# Mutating an antibody against a PDZ domain of NHE-RF3

The target is a PDZ domain of human Na(+)/H(+) exchange regulatory cofactor NHE-RF3.

Target sequence: ECKLSKQEGQNYGFFLRIEKDTEGHLVRVVEKCSPAEKAGLQDGDRVLRINGVFVDKEEHMQVVDLVRKSGNSVTLLVLDGD

Starting antibody Fv, numbered sequentially along each chain: VH: QVQLVQSGAEVKKPGASVKVSCKAFGYDFLFRFIHWVRQAPGQGLEWVGWISISSGETNYAQKFQGRVTMTRDTSISTAYMELSRLRSDDTAVYYCARAGDLEPALDIWGQGTMVTVSS VL: DIQMTQSPSSVSASVGDRVTIACRASESVLIYLNWYQQRPGKAPQLLIYAASTLESGVPSRFSGSGSGTDFTLTINSLQPEDFATYYCQQGDDYPWTFGGGTKLEIK

Predicted complex (target, then binder):
């Protein structure tokens, strides 16, 4: 479980992707020293829940919107990618 | 107001270099990517590359590899693109653009910098 | 490199018309297809991203659809300010590539 916190106007410092040949919503491009890296997110992590809500089967932009609507903090439950 | 403001037009001779600046306002410059895209007169858009503002890492389109250098100065919220060994087909408007949060579409663009290469 | 093909290259239409612009990728880009509008003498502006999501502030008469290789931008009830050039762009793989553009002209 990763608890991300940022200041207003700041980016969390990761991208959320769906990819060919891989199920779920993946964390990509975790920026050095970003809120995402400090919270322990790693490239390839698969996002299962956002603020307790199961999202693994949801459409990409709905998952992105859930993160955006959480304001300056969000809790992600992730499964370590291989 | 979120915006990117670029340096002014440049006229260069073949073989010279040009350095275009792109200053960010109204958002946290860190943890973002700045992309550079150019447009020859009357032509379409061509991706040049990106720079990660936090790390300084870069990724250039192969046709520019060896001639382009992208840098940034976080203390003044400014990204730079330098293109060397200019030739006439480098004449174009050069845009900087910011990648979006979580989804990296180019959501904010600078006004463009015309670079003209002529003998 | 993923090649992006737009059609038509230009279209003449009247205010109030419905216009459809096609974009095809040489290989699947999943949903990573963006649309930009460029008015004469201006920088491009993001219109639609992730194939079908409108950027904030974009009028609802614009819509995008498609996934994989075939994508469509539709403008319902054209307004005078919509006369511009439209570009699709894939953001799935580097180098990022743009379609050749579609110039929308007043009839």

The structures here are computed rather than measured, so read every effect on binding as a prediction.

Mutant 1. Light D92Q changes an aspartate in CDR-L3 that forms a salt bridge with target Arg17. Predicted binding is much weaker than for the starting design, and the mutant cannot be placed reliably on the target. Glutamine can still hydrogen bond but has no charge, which suggests that the charge pairing matters.

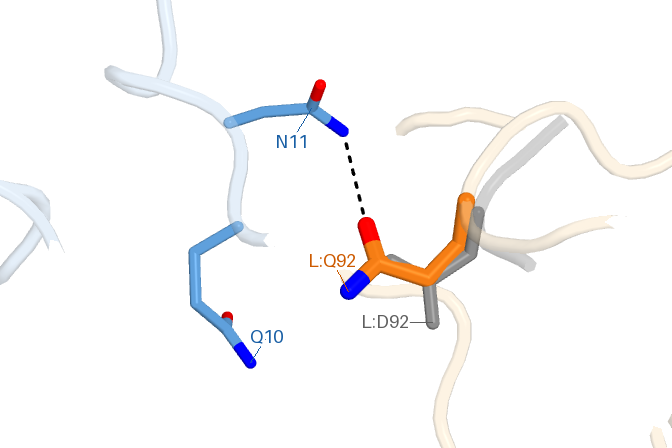
Light D92Q near target Gln10 and Asn11, with the old binder overlaid on the new pose, the old side chain in gray, the new one in orange and target residues in blue. In every panel, a dashed line is a polar contact in that particular model; the text goes by what most predictions agree on, which may be fewer bonds.

Mutant 2. Heavy D28T/light T53D alters both chains. Heavy Asp28 rests against target Gln10 and hydrogen bonds to it, while light Thr53 touches target Met61. The pair is computed to be strongly unfavorable and leaves the binding geometry uncertain. Losing the hydrogen bond or putting a charge beside a nonpolar methionine could each be responsible.

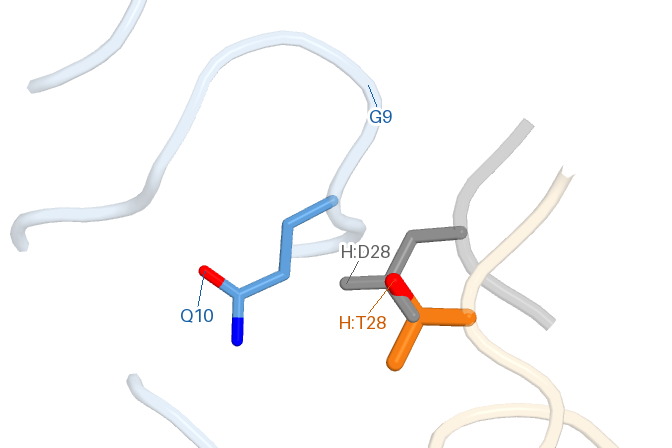
Heavy D28T with target Gly9 and Gln10.

Mutant 3. Light L30H replaces a CDR-L1 leucine lying against target Glu19 and Lys20. It underperforms the starting design in silico by a wide margin, with no dependable structure to inspect. Both target residues have hydrocarbon stretches below their charged tips, and leucine may suit those better than a polar ring does.

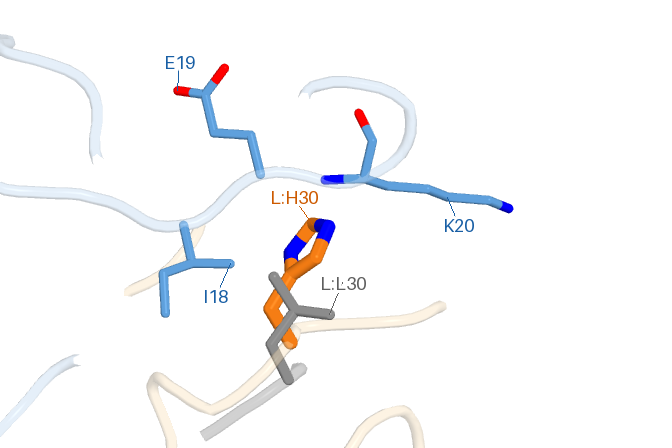
Light L30H with target Ile18, Glu19 and Lys20.

Mutant 4. Heavy F31A trims a CDR-H1 phenylalanine that contacts target Gln10, Cys33, Ser34 and Pro35 and makes a backbone hydrogen bond to Asn11. The mutant is expected to be a much weaker binder, and its position on the target is unresolved. A methyl group probably cannot cover the patch that the ring spans.

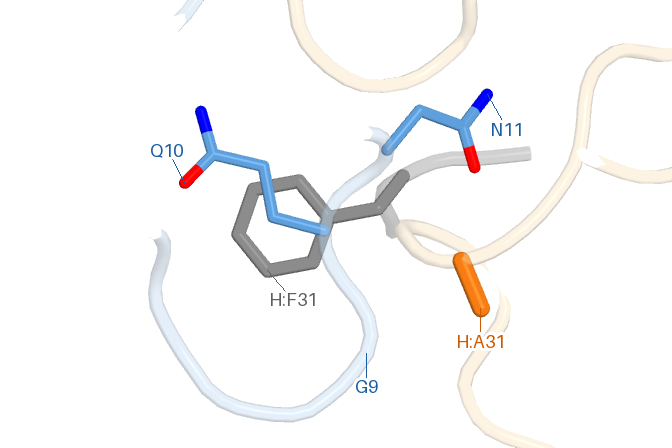
Heavy F31A with target Gly9, Gln10 and Asn11, the old binder overlaid on the new pose.

Mutant 5. Light D92W puts tryptophan in place of the aspartate paired with target Arg17. Predicted binding is far weaker than at the start, and no clear binding mode emerges. An aromatic ring can stack against arginine, but here that seems a poor substitute for a small acid.

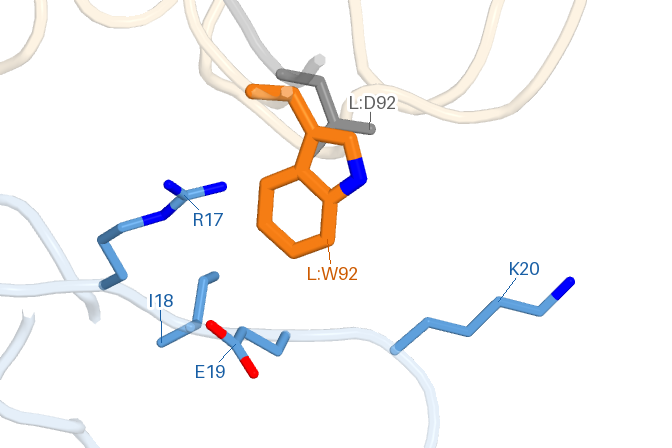
Light D92W with target Arg17, Ile18, Glu19 and Lys20.

Mutant 6. Light G91S adds a side chain to a CDR-L3 glycine that only grazes target Arg17. The mutation is computed to be unfavorable, so the starting design remains the best so far. The new contacts are uncertain, but the loop may need glycine's small size or flexibility to position neighboring light Asp92.

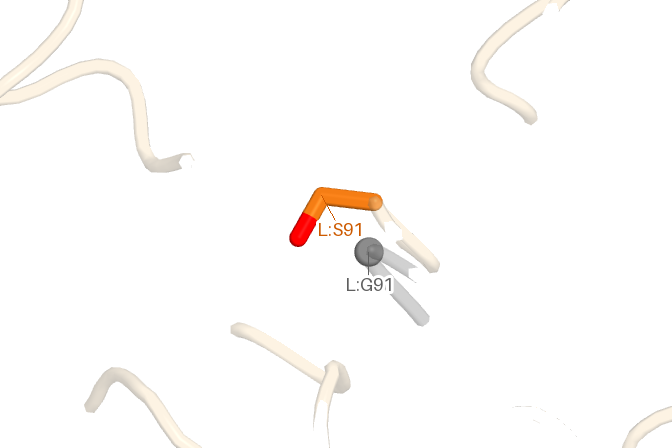
Light G91S, with no target residue near enough to draw.

Mutant 7. Heavy R32F/light S28D changes an arginine that lies against target Asn11 and a serine with no steady target contact. Predicted binding is much stronger, and this becomes the best design so far, with both mutations carried forward. Heavy Phe32 still touches Asn11, while light Asp28 meets target Lys20 and hydrogen bonds to it through its own backbone. In CDR-H3, heavy Asp101 gains hydrogen bonds to the backbone of target Tyr12 and Gly13, and heavy Leu102 gains one to that of Phe14, though a few contacts elsewhere lapse. A better seated loop may contribute, but neither mutation can be credited alone.

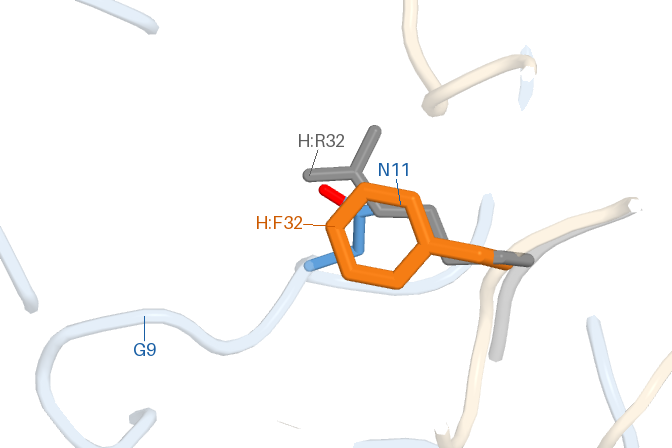
Heavy R32F with target Gly9 and Asn11.

Mutant 8. Heavy F33K/D101Y replaces the phenylalanine resting on target Phe15 and Glu31, along with the aspartate that touches Asn11 and bonds to the backbone of Tyr12 and Gly13. It greatly underperforms the best design so far in silico and yields no trustworthy pose. Lost aromatic packing and a bulky ring in place of a small acid are both plausible causes.

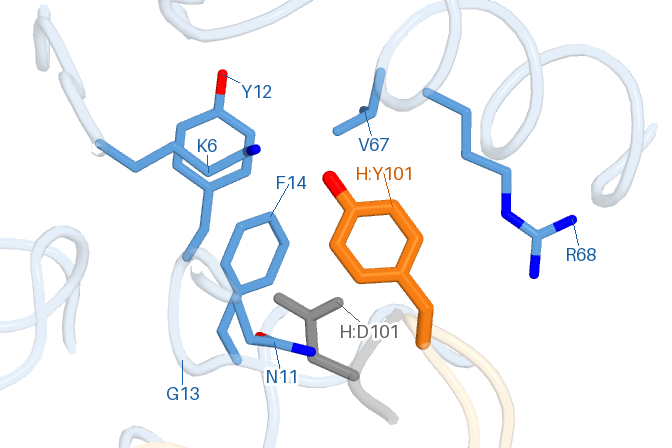
Heavy D101Y with target residues including Asn11, Tyr12, Gly13 and Arg68.

Mutant 9. Heavy F33P changes only the phenylalanine on target Phe15 and Glu31. This is computed to be highly unfavorable. Proline keeps the Glu31 contact but misses Phe15, and heavy Asp101 loses its bonds to target Tyr12 and Gly13. New contacts between heavy Ser54 and target Lys32 apparently do not compensate. The ring probably matters, although proline may also distort the backbone.

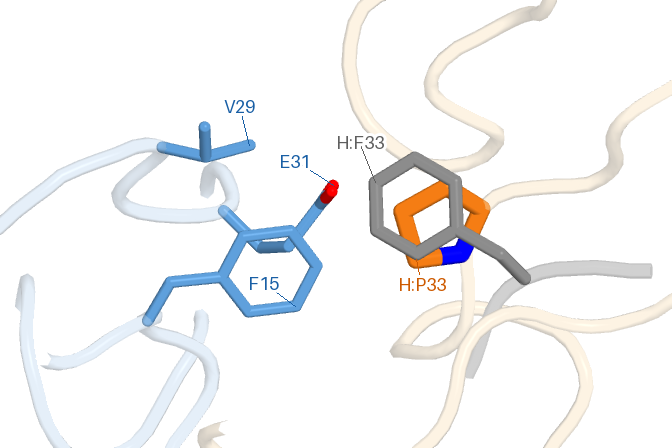
Heavy F33P with target Phe15, Val29 and Glu31.

Mutant 10. Light D92W is now made in the best design so far, where the aspartate holds target Arg17 by a salt bridge and a backbone hydrogen bond. The result is expected to be a far weaker binder, with no reliable placement. The gains of mutant 7 do not seem to make this charge pair dispensable.

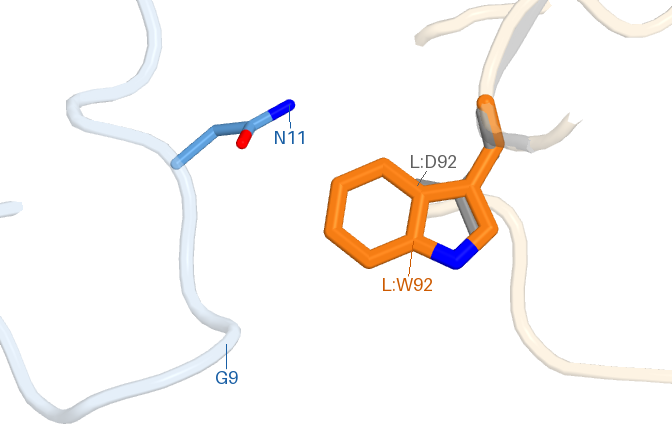
Light D92W with target Gly9 and Asn11, the old binder overlaid on the new pose.

Mutant 11. Heavy P104I swaps out a CDR-H3 proline that sits against target Phe15. Predicted binding is essentially unchanged, and the mutation is not kept. Isoleucine contacts target Met61 and Val64 instead, while heavy Asp101 lets go of target Asn11, Tyr12 and Gly13. The gains and losses seem to cancel.

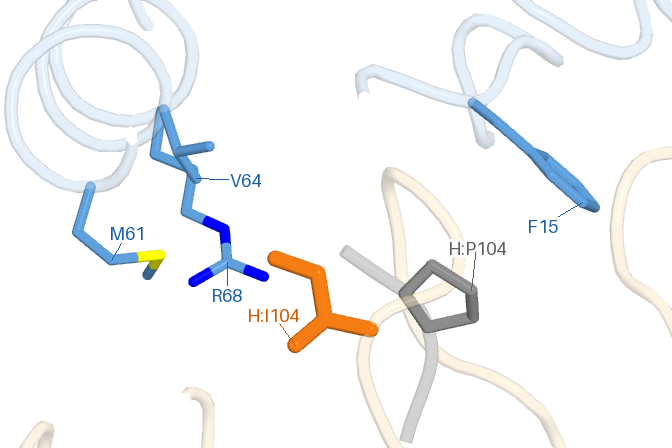
Heavy P104I with target Phe15, Met61, Val64 and Arg68.

Mutant 12. Heavy S54N enlarges a CDR-H2 serine that hydrogen bonds to target Glu31. In silico, it underperforms the best design so far. Asparagine bonds to the backbone of target Lys32 instead, heavy Phe33 leaves target Phe15, and heavy Asp101 loses its bonds to target Tyr12 and Gly13. The short hydroxyl may fit Glu31 without disturbing the other loops.

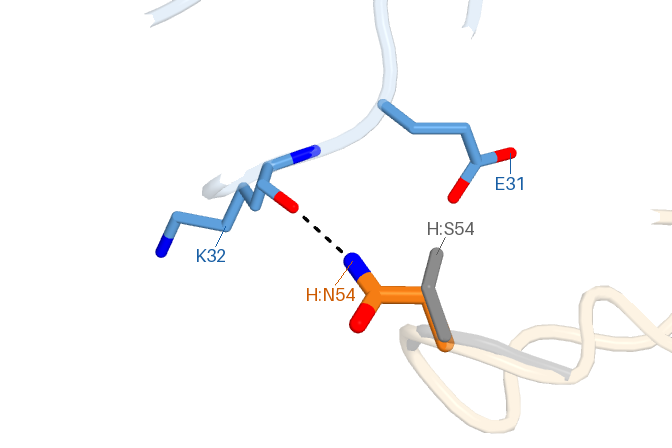
Heavy S54N with target Glu31 and Lys32.

Mutant 13. Heavy D101N/E103F replaces two CDR-H3 acids. Asp101 engages target Asn11, Tyr12 and Gly13, while Glu103 hydrogen bonds to target His60 and touches Met61 and Val64. The pair is computed to be about neutral and is not carried forward. Asn101 trades the old contacts for a backbone hydrogen bond to target Arg68, Phe103 rests on Met61, and light Asp28 gains a salt bridge to target Lys20. Opposing effects could be hidden in this tie.

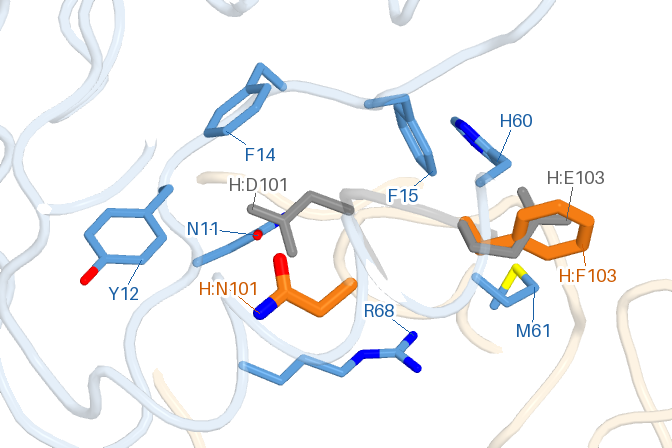
Heavy D101N/E103F with target residues including Asn11, Tyr12, His60, Met61 and Arg68.

Mutant 14. Heavy D101E lengthens the acid that touches target Asn11 and bonds to the backbone of Tyr12 and Gly13. It outperforms mutant 7 in silico and becomes the best design so far. Glutamate keeps the Asn11 and Tyr12 contacts, forms a salt bridge with target Lys6 and bonds through its backbone to target Arg68. The extra methylene probably brings the charge within reach of the lysine, although heavy Glu103 loses its packing against target Met61 and Val64.

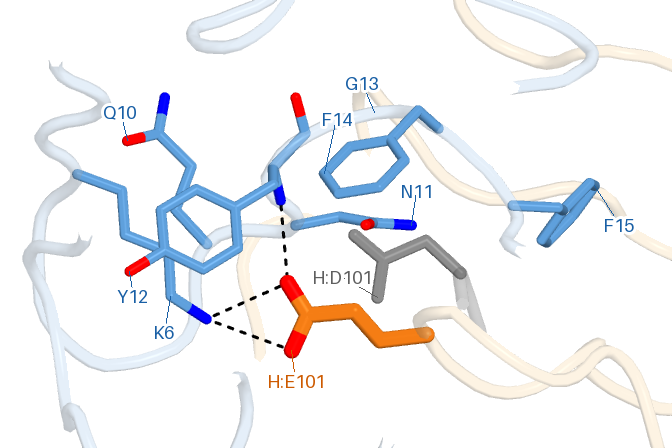
Heavy D101E with target residues including Lys6, Asn11, Tyr12 and Gly13.

Mutant 15. Heavy A99L enlarges a CDR-H3 alanine that has no consistent contact with the target. Predicted binding stays about level, so alanine remains. Leucine reaches target Phe15, but heavy Phe33 loses that same contact and heavy Glu101 loses its salt bridge to target Lys6. The added bulk appears to redistribute contacts with no net benefit.

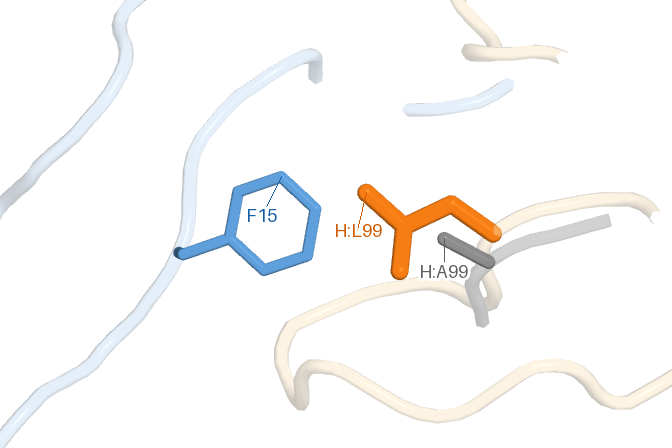
Heavy A99L with target Phe15.

Mutant 16. Heavy P104Y puts an aromatic ring where proline meets target Phe15. This mutant is expected to be a weaker binder than the best design so far. Tyrosine touches both Phe15 and Arg17 of the target, while heavy Glu103 exchanges its hydrogen bond to target His60 for a salt bridge with Arg68. These contacts do not readily explain the decline.

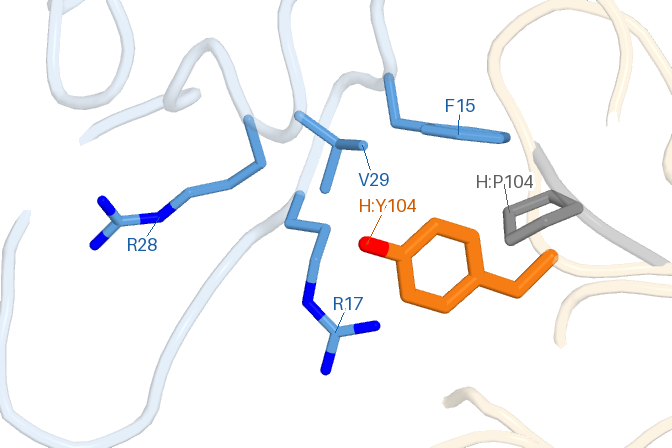
Heavy P104Y with target Phe15, Arg17, Arg28 and Val29.

Mutant 17. Heavy E103M replaces the glutamate that hydrogen bonds to target His60. The mutation is computed to be slightly favorable and is kept. Methionine gives up that bond and settles against Met61 and Val64 on the target helix. Light Ile31 and Tyr49 add contacts with the same helix, while heavy Glu101 loses its bond to target Tyr12. A flexible, nonpolar side chain may match this surface a little better.

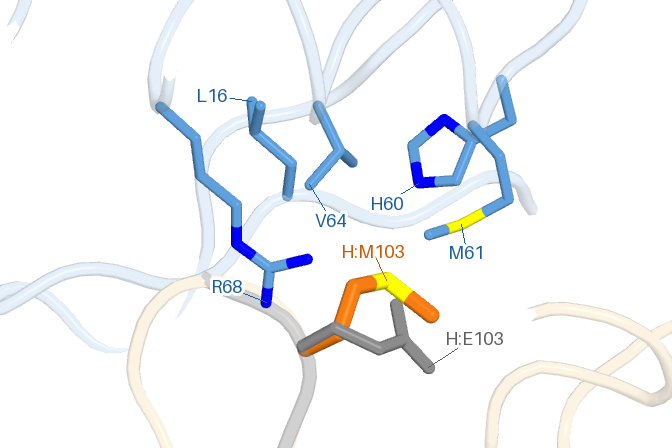
Heavy E103M with target residues including His60, Met61 and Val64.

The best design overall is mutant 17, which carries heavy R32F/D101E/E103M and light S28D. Its modeled interface is confident, and its predicted binding is much stronger than that of the starting design.

Final sequence: VH: QVQLVQSGAEVKKPGASVKVSCKAFGYDFLFFFIHWVRQAPGQGLEWVGWISISSGETNYAQKFQGRVTMTRDTSISTAYMELSRLRSDDTAVYYCARAGELMPALDIWGQGTMVTVSS VL: DIQMTQSPSSVSASVGDRVTIACRASEDVLIYLNWYQQRPGKAPQLLIYAASTLESGVPSRFSGSGSGTDFTLTINSLQPEDFATYYCQQGDDYPWTFGGGTKLEIK

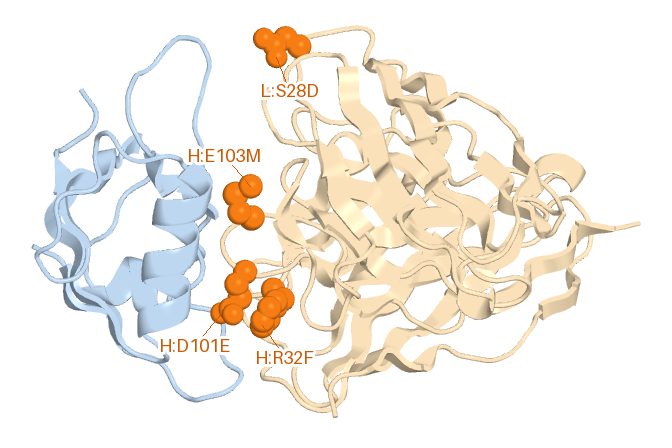
The final complex, with the target in pale blue, the binder in pale orange and side chains that differ from the start as orange spheres.

On the heavy chain, the predictions favor aromatic rings at position 31, over target Gln10 and Cys33 to Pro35, and at position 33, against target Phe15. They prefer serine at 54 for target Glu31, glutamate at 101 near target Lys6 and, more modestly, methionine at 103 against target Met61 and Val64. Heavy Leu102 contacts target Phe14, Val64 and Val67 and pairs with the backbone of Leu16, though no mutant tests it.

On the light chain, they favor aspartate at 92 facing target Arg17, glycine beside it at 91, and leucine at 30 along target Glu19 and Lys20. Light Asp28 and heavy Phe32 bring the largest predicted gain, but are supported only as a pair.

The predictions argue against removing the charge opposite target Arg17, giving up the rings at heavy 31 or 33, putting histidine at light 30, or combining heavy D28T with light T53D. They also give no reward for extra bulk at light 91 or heavy 54, 99 and 104, even where it creates a new contact.